# A minibinder on the surface of a response regulator

The surface in question belongs to a response regulator from Micromonosporaceae. It takes in one long helix face, the neighbouring loops and strand ends, and part of a second helix. The binder is a helical protein of 63 residues.

Target sequence, possibly a single domain: MALIMVVDDDVDVRDLIELTLRTDGHDVLSANDAPEALTAMRENQPDLLVTDQMMPGMTGLELIRAMREDHTIAEIPVILLTGADKHRDLFSVDRWLEKPFSPARLRSHVQALLNRSASHRS

Starting binder: MKKSDKEMIIKLLIRLLKSGKQSEEFEQRIKELLSKSDEEAIEEVLDIIMEIAMEKKEEKKKN

The predicted pose of the binder on its target:
């Protein structure tokens, strides 16, 4: 069980991702843009971030850069939801997931990152 | 599965079906799966809803 931050400007997609993760036993925080997500992460210290890349204002990669500059949230692992175009900056994220994706693929990526964090503590 | 999670699935489904012209086959399939309350059925429902939501998001970007 983990606390996961989900950021997507589309309410339907955001709600679906939240539901997928909740049915897998996680708690979820939601935001519709990157500034809201930064505020929520600073206040709640989630274990993982799932963010869409293509959002108005700040993109997912720009959100990640802002996170990395804040020591309180810099180490939170990130799954970036990306479209068909591949960005050279994908090497800066822990995992990426190409759209369209299945709930099972999302859950698998989440579990893999959470397992890495647990192994670092043992 | 929690009762609140089922309510959220139904709410999301209603919202997505109202905004798009999805086939009646998808709607009937989802209703059948929800009636079973089986974890595998819930997974299939989530798969279907994810495809619909992703297609709708792509259509918004084109318009």
């Amino acid at each position: 069980m983990a606390l996961i931050m989900v950021v997507d400007d589309d309410v339907d997609v955001r709600d679906l991702i939240e539901l997928t993760l909740r049915t897998d036993g996680h708690d979820v925080l939601s935001a519709n843009d990157a500034p809201e997500a930064l505020t929520a992460m600073r206040e709640n210290q989630p274990d993982l971030l799932v963010t869409d890349q293509m959002m108005p204002g700040m993109t997912g990669l720009e959100l990640i850069r802002a996170m990395r500059e804040d020591h309180t949230i810099a180490e939170i692992p990130v799954i970036l939801l990306t479209g068909a175009d591949k960005h050279r900056d994908l090497f800066s994220v822990d995992r990426w997931l190409e759209k369209p994706f299945s709930p099972a693929r999302l859950r698998s990526h989440v579990q893999a990152l959470l397992n890495r964090s647990a192994s670092h503590r043992s | 599965m929690k009762k609140s999670d089922k309510e959220m699935i139904i709410k999301l489904l209603i919202r997505l079906l109202k905004s798009g012209k999805q086939s009646e086959e998808f709607e009937q399939r989802i209703k059948e799966l929800l009636s079973k309350s089986d974890e595998e059925a819930i997974e299939e429902v989530l798969d279907i809803i994810m495809e619909i939501a992703m297609e709708k998001k792509e259509e918004k970007k084109k318009n």

All structures and binding changes here are computed, and none is measured at the bench. Each variant is compared with the parent, the best design up to that point. Target residues are marked as such, and all others belong to the binder.

## Leucines of the first and third helices

True or false: L46->D would boost predicted affinity? L46 lies in the third helix, and its contacts are unknown because the starting design has no reliable placement on the target.

False; predicted affinity goes down, and the mutation is dropped. The variant cannot be placed reliably either, so contacts offer no explanation.

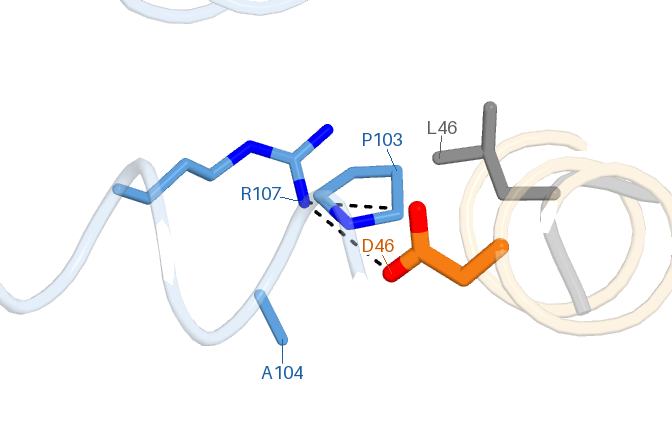
L46->D near target P103, A104 and R107, with the parent overlaid on the variant's pose (old side chain gray, new orange, target blue). These views use one predicted model apiece and draw its polar contacts as dashes; a bond that most other predictions lack is treated as absent in the text.

Is L12->I, at a first-helix position whose contacts are likewise unknown, likely to harm binding?

No, it is likely beneficial, and this variant becomes the parent. The binder now takes a definite position, with I12 against target D15 and L16. Isoleucine branches closer to the backbone than leucine and may fit this helix face better.

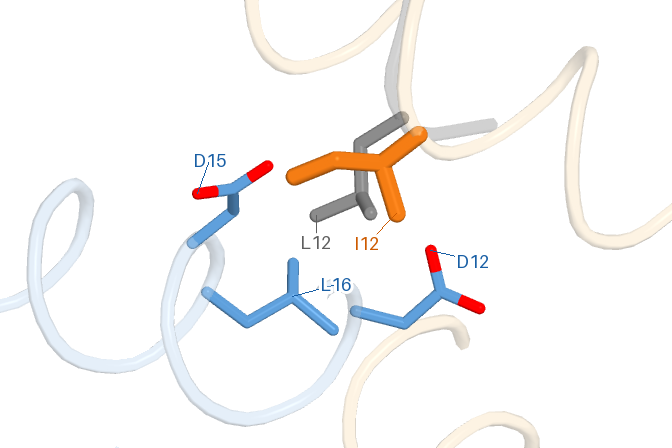
L12->I beside target D12, D15 and L16.

How do I12->Y and L16->K together change binding? I12 rests on target D15 and L16, while the binder's own L16 rests on target D12.

They erode predicted binding severely and are discarded. The complex loses its defined arrangement. Tyrosine may be too bulky, or lysine a poor replacement for a nonpolar side chain, but the effects cannot be separated.

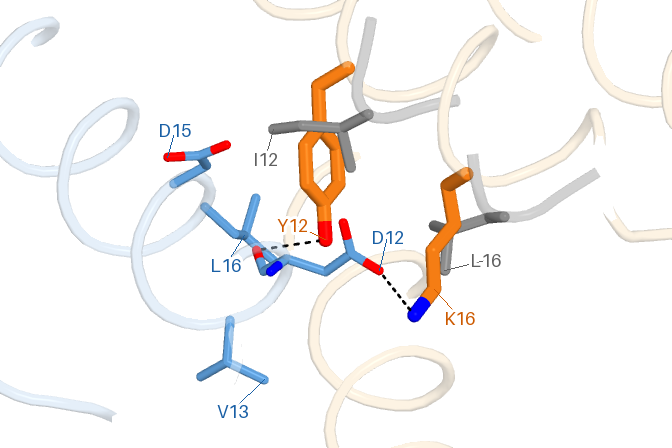
I12->Y and L16->K with target D12, V13, D15 and L16.

## The third helix and the target's loops

How would binding shift with M8->H, M54->F and K61->Q? M8, in the first helix, lies against target D15 and L19. In the third, M54 covers target K99, P100 and F101, and K61 sits near the like charge of target K99.

It would probably not shift, so the parent stays. H8 only grazes methionine's partners, F54 keeps the loop contacts and adds target V13, and Q61 brushes target M54. Small gains and losses may cancel.

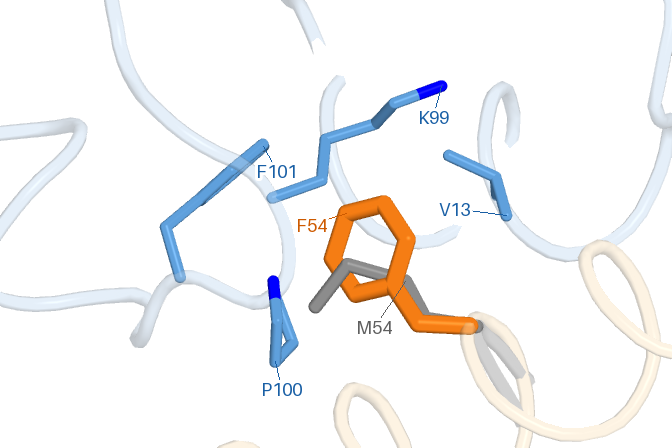
M54->F among target V13, K99, P100 and F101.

Might a variant with I42->F and M54->Q bind more poorly? I42, early in the third helix, has no lasting target contact, while M54 lies on the target loop from K99 to F101.

No; it should bind better, and both mutations are kept. F42 reaches target T23, and Q54 stays against target P100 and F101 while hydrogen bonding to the latter's backbone. L46 gains target T20 and P103, and A53 gains target D12, although K57 loses a salt bridge to target D9. The larger ring and the hydrogen bond could each help.

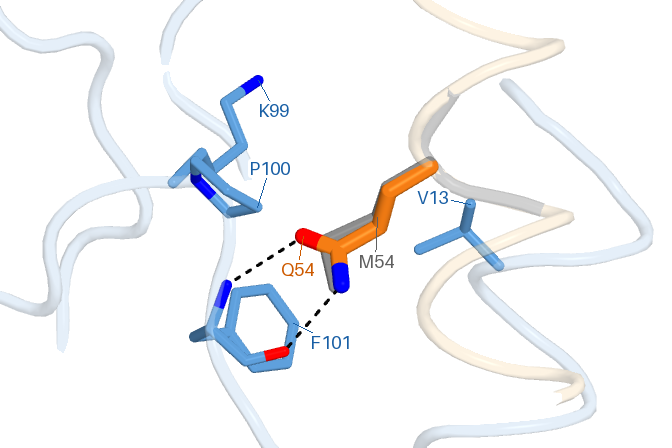
M54->Q with target V13, K99, P100 and F101.

True or false: M50->H with Q54->E would raise predicted affinity? M50 nestles among target L16, I17, F101 and P103, and Q54 hydrogen bonds to the backbone of target F101.

False; predicted affinity falls sharply, and the pair is rejected. No dependable pose remains. Histidine brings polarity into a greasy patch, and charged glutamate cannot donate a hydrogen bond as glutamine can, so either could be responsible.

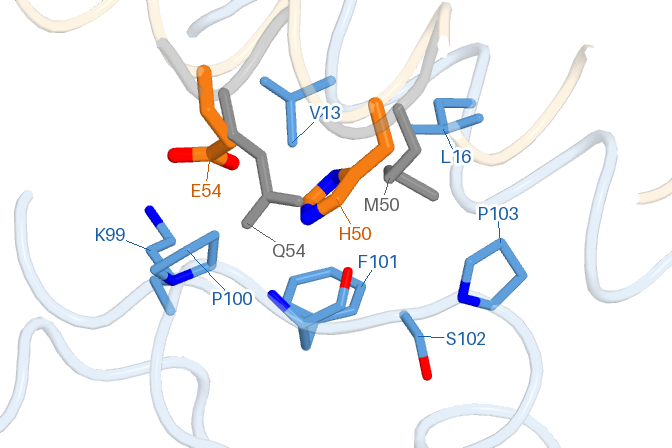
M50->H and Q54->E near target V13, L16 and the stretch from K99 to P103.

Are D47->Y and K57->S likely to harm binding? D47 just brushes target P103. K57 forms salt bridges with target D8 and D52, touches target D10 and V13, and lies near the positive target K99.

No, they are likely neutral, and the parent is retained. Y47 lies on target S102 and P103, while S57 keeps only target D10. E58 now pairs with target K99 and K61 meets target M54, which may offset the lost salt bridges.

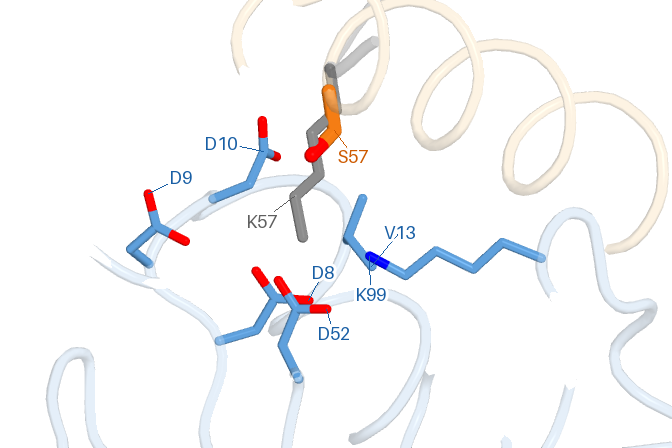
K57->S with target D8, D9, D10, V13, D52 and K99.

What do D47->E and A53->T do to binding? D47 is in slight contact with target P103, and A53 sits against target D12.

They erode predicted binding and are set aside. E47 leans on target P103, and T53 touches target D12, V13 and L16. Despite further gains, including a salt bridge from D5 to target R22, L16 loses target D12, M50 loses target I17 and K57 loses target V13. Threonine may wedge the helices apart, though it is not tested alone.

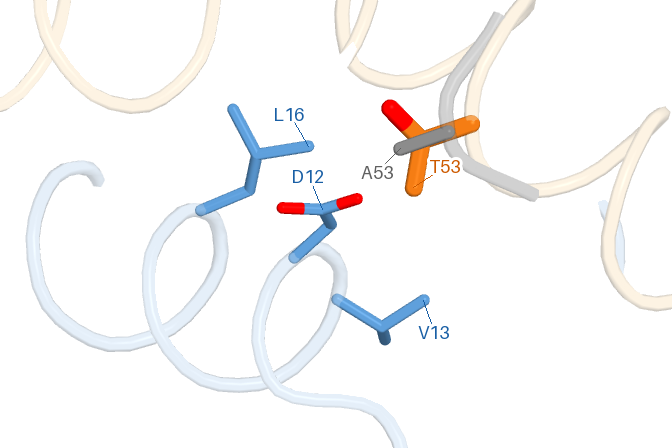
A53->T facing target D12, V13 and L16.

## The first helix and its neighbours

How would binding shift if the binder took on M1->P and D5->H? M1, at the chain's tip, makes no consistent target contact, and D5 rests on target L19.

It would probably strengthen, and both mutations carry forward. P1 stays clear of the target, while H5 spans target L19 and T23. A ring plausibly suits these uncharged residues better than a carboxylate, though proline may also contribute.

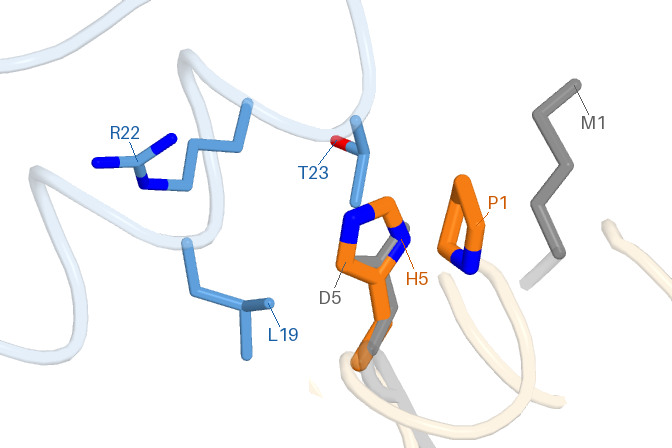
D5->H and M1->P, shown with target L19, R22 and T23.

Might the D47->F variant bind more poorly? The parent's aspartate, in the third helix, only skims target P103.

No; predicted binding is similar, and the parent stands. F47 lies against target S102 instead. Together with the tyrosine variant, this suggests that an aromatic ring adds little at this edge.

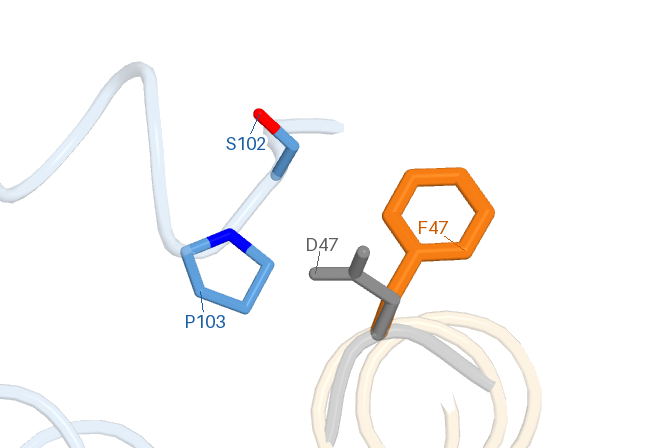
D47->F beside target S102 and P103.

True or false: R15->L would boost predicted affinity? R15 touches target V11 and forms salt bridges with target D12 and D15.

False; predicted affinity drops steeply, so arginine stays. L15 holds no stable target contact, H5 loses target T23, and M8 and I12 lose target D15. The charge pairing probably anchors the first helix, a job that a shorter, neutral side chain cannot do.

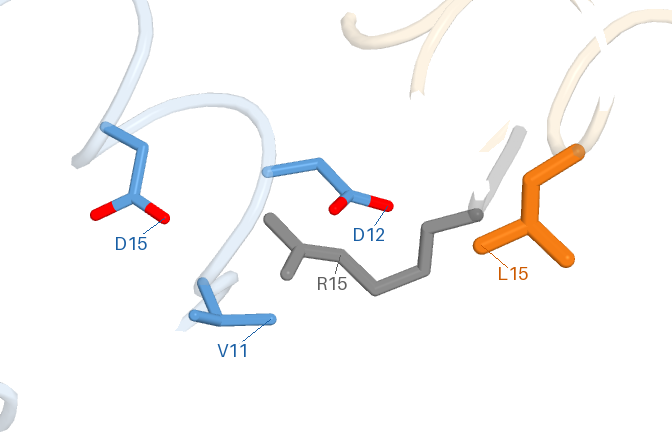
R15->L with target V11, D12 and D15.

Is V45->A likely to harm binding? V45 is in the third helix and has no persistent contact with the target.

No, it is likely beneficial, and alanine joins the parent. A45 also stays off the target, although M8 gains target E18. The benefit is presumably indirect, perhaps because alanine favors helices or lets them settle differently.

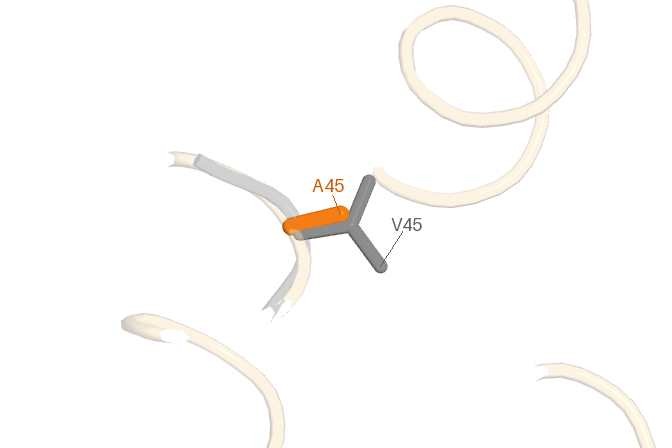
V45->A, with no target residue close enough to show.

How do M8->T and L16->Q change binding? M8 lies along target D15, E18 and L19, and L16 meets target D12.

They greatly erode predicted binding, and neither is kept. The binder no longer has a convincing placement. Both mutations trade nonpolar side chains for polar ones, and this variant cannot apportion the blame.

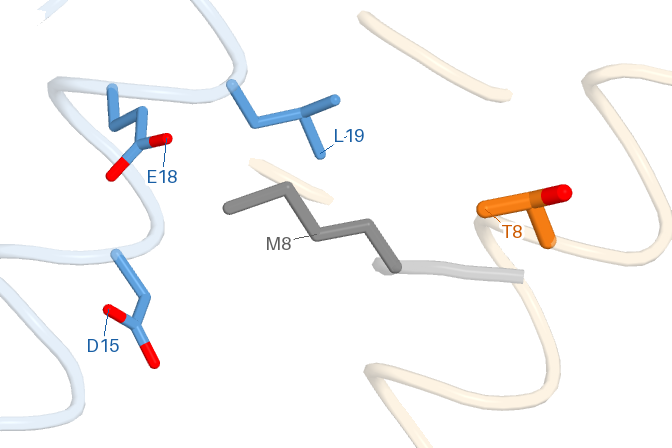
M8->T near target D15, E18 and L19, with the variant overlaid on the parent's pose.

How would binding shift with L16->Q alone, replacing the leucine that rests on target D12?

It would likely weaken greatly, so leucine remains. Q16 scarcely reaches target D12. This mutation is enough for a large loss without M8->T. Since the lysine-bearing variant also fares badly, position 16 seems to need a nonpolar side chain, possibly to support the binder's own core.

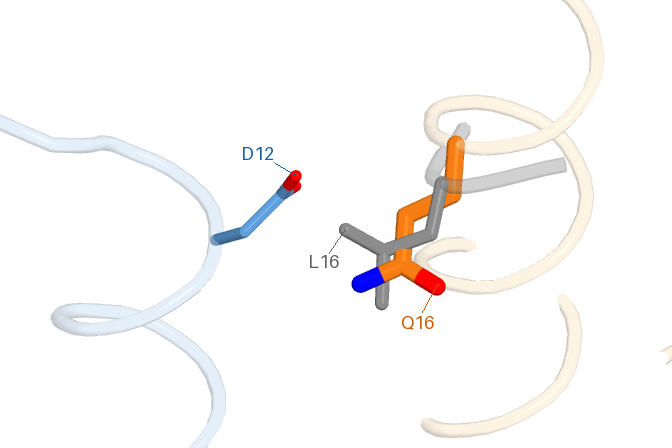
L16->Q beside target D12.

## Rim and centre of the interface

Might a variant with K36->E, D38->T and K61->R bind more poorly? K36, in the second helix, and D38, in the following loop, have no regular target contacts. K61 is near target K99.

No; it should bind better, and all three mutations are adopted. E36 and T38 stay off the target. R61 lies against target M54 while remaining near target K99, and M8 and F42 lose target E18 and L19, respectively. Arginine's broad end may help, but these contacts do not clearly explain the gain.

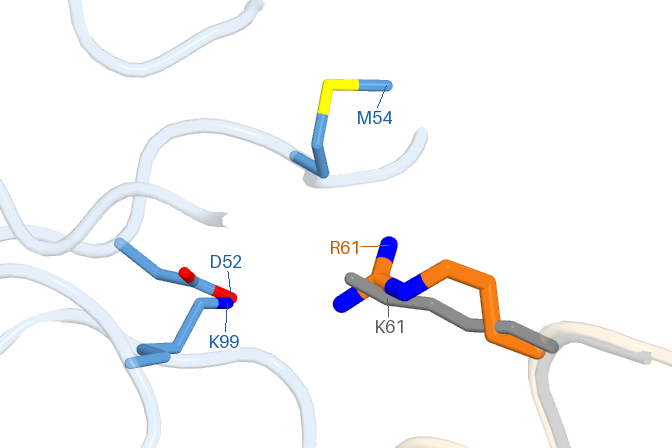
K61->R with target D52, M54 and K99.

True or false: R15->H, L46->F and Q54->E would boost predicted affinity? R15 pairs with target D12 and D15, L46 sits on target T20 and P103, and Q54 hydrogen bonds to target F101.

False; predicted affinity plunges, and the parent is kept. The variant has no trustworthy pose. Losing arginine's charge could suffice, judging from R15->L, but crowding by phenylalanine or the glutamate's charge may add to the damage.

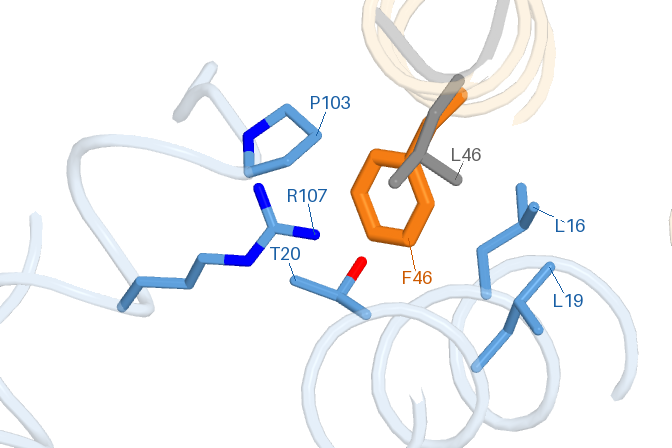
L46->F near target L16, L19, T20, P103 and R107, with the variant overlaid on the parent's pose.

## The interface as a whole

The best design carries M1->P, D5->H, L12->I, K36->E, D38->T, I42->F, V45->A, M54->Q and K61->R. It is predicted to bind far better than the starting design, with a confidently modelled interface.

Final binder: PKKSHKEMIIKILIRLLKSGKQSEEFEQRIKELLSESTEEAFEEALDIIMEIAQEKKEEKRKN

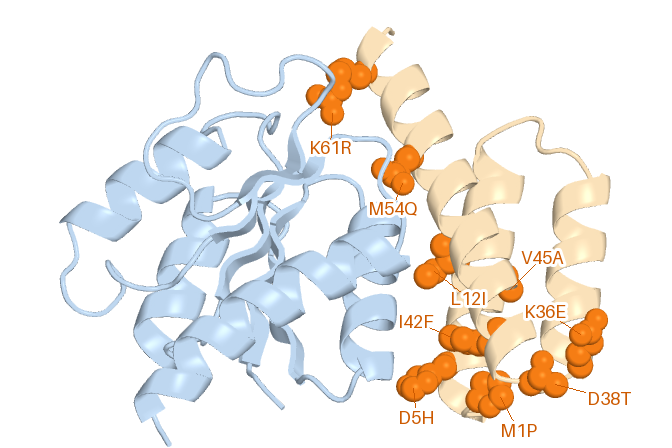
The final complex, with the target pale blue, the binder pale orange and side chains that differ from the start as orange spheres.

The predictions favor a nonpolar centre. I12, L46, I49 and M50 cover the patch around target L16, I17, T20, F101 and P103, while H5, M8, I9 and F42 extend the cover toward target L19 and T23. Leucine is preferred at 16, and alanine at 45 and, less certainly, at 53.

Around that centre, they favor matched polar groups, above all R15 against target D12 and D15. Q54 hydrogen bonds to the target F101 backbone, E43 pairs with target R107, and K57 and K60 face target D8, D10 and D52, although K57 appears replaceable in at least one context.

The modelled results argue most directly against removing the charge at 15 or making 16 polar, and also against aspartate at 46. Tyrosine at 12, histidine at 50 and glutamate at 54 are suspect, but appear only alongside other mutations.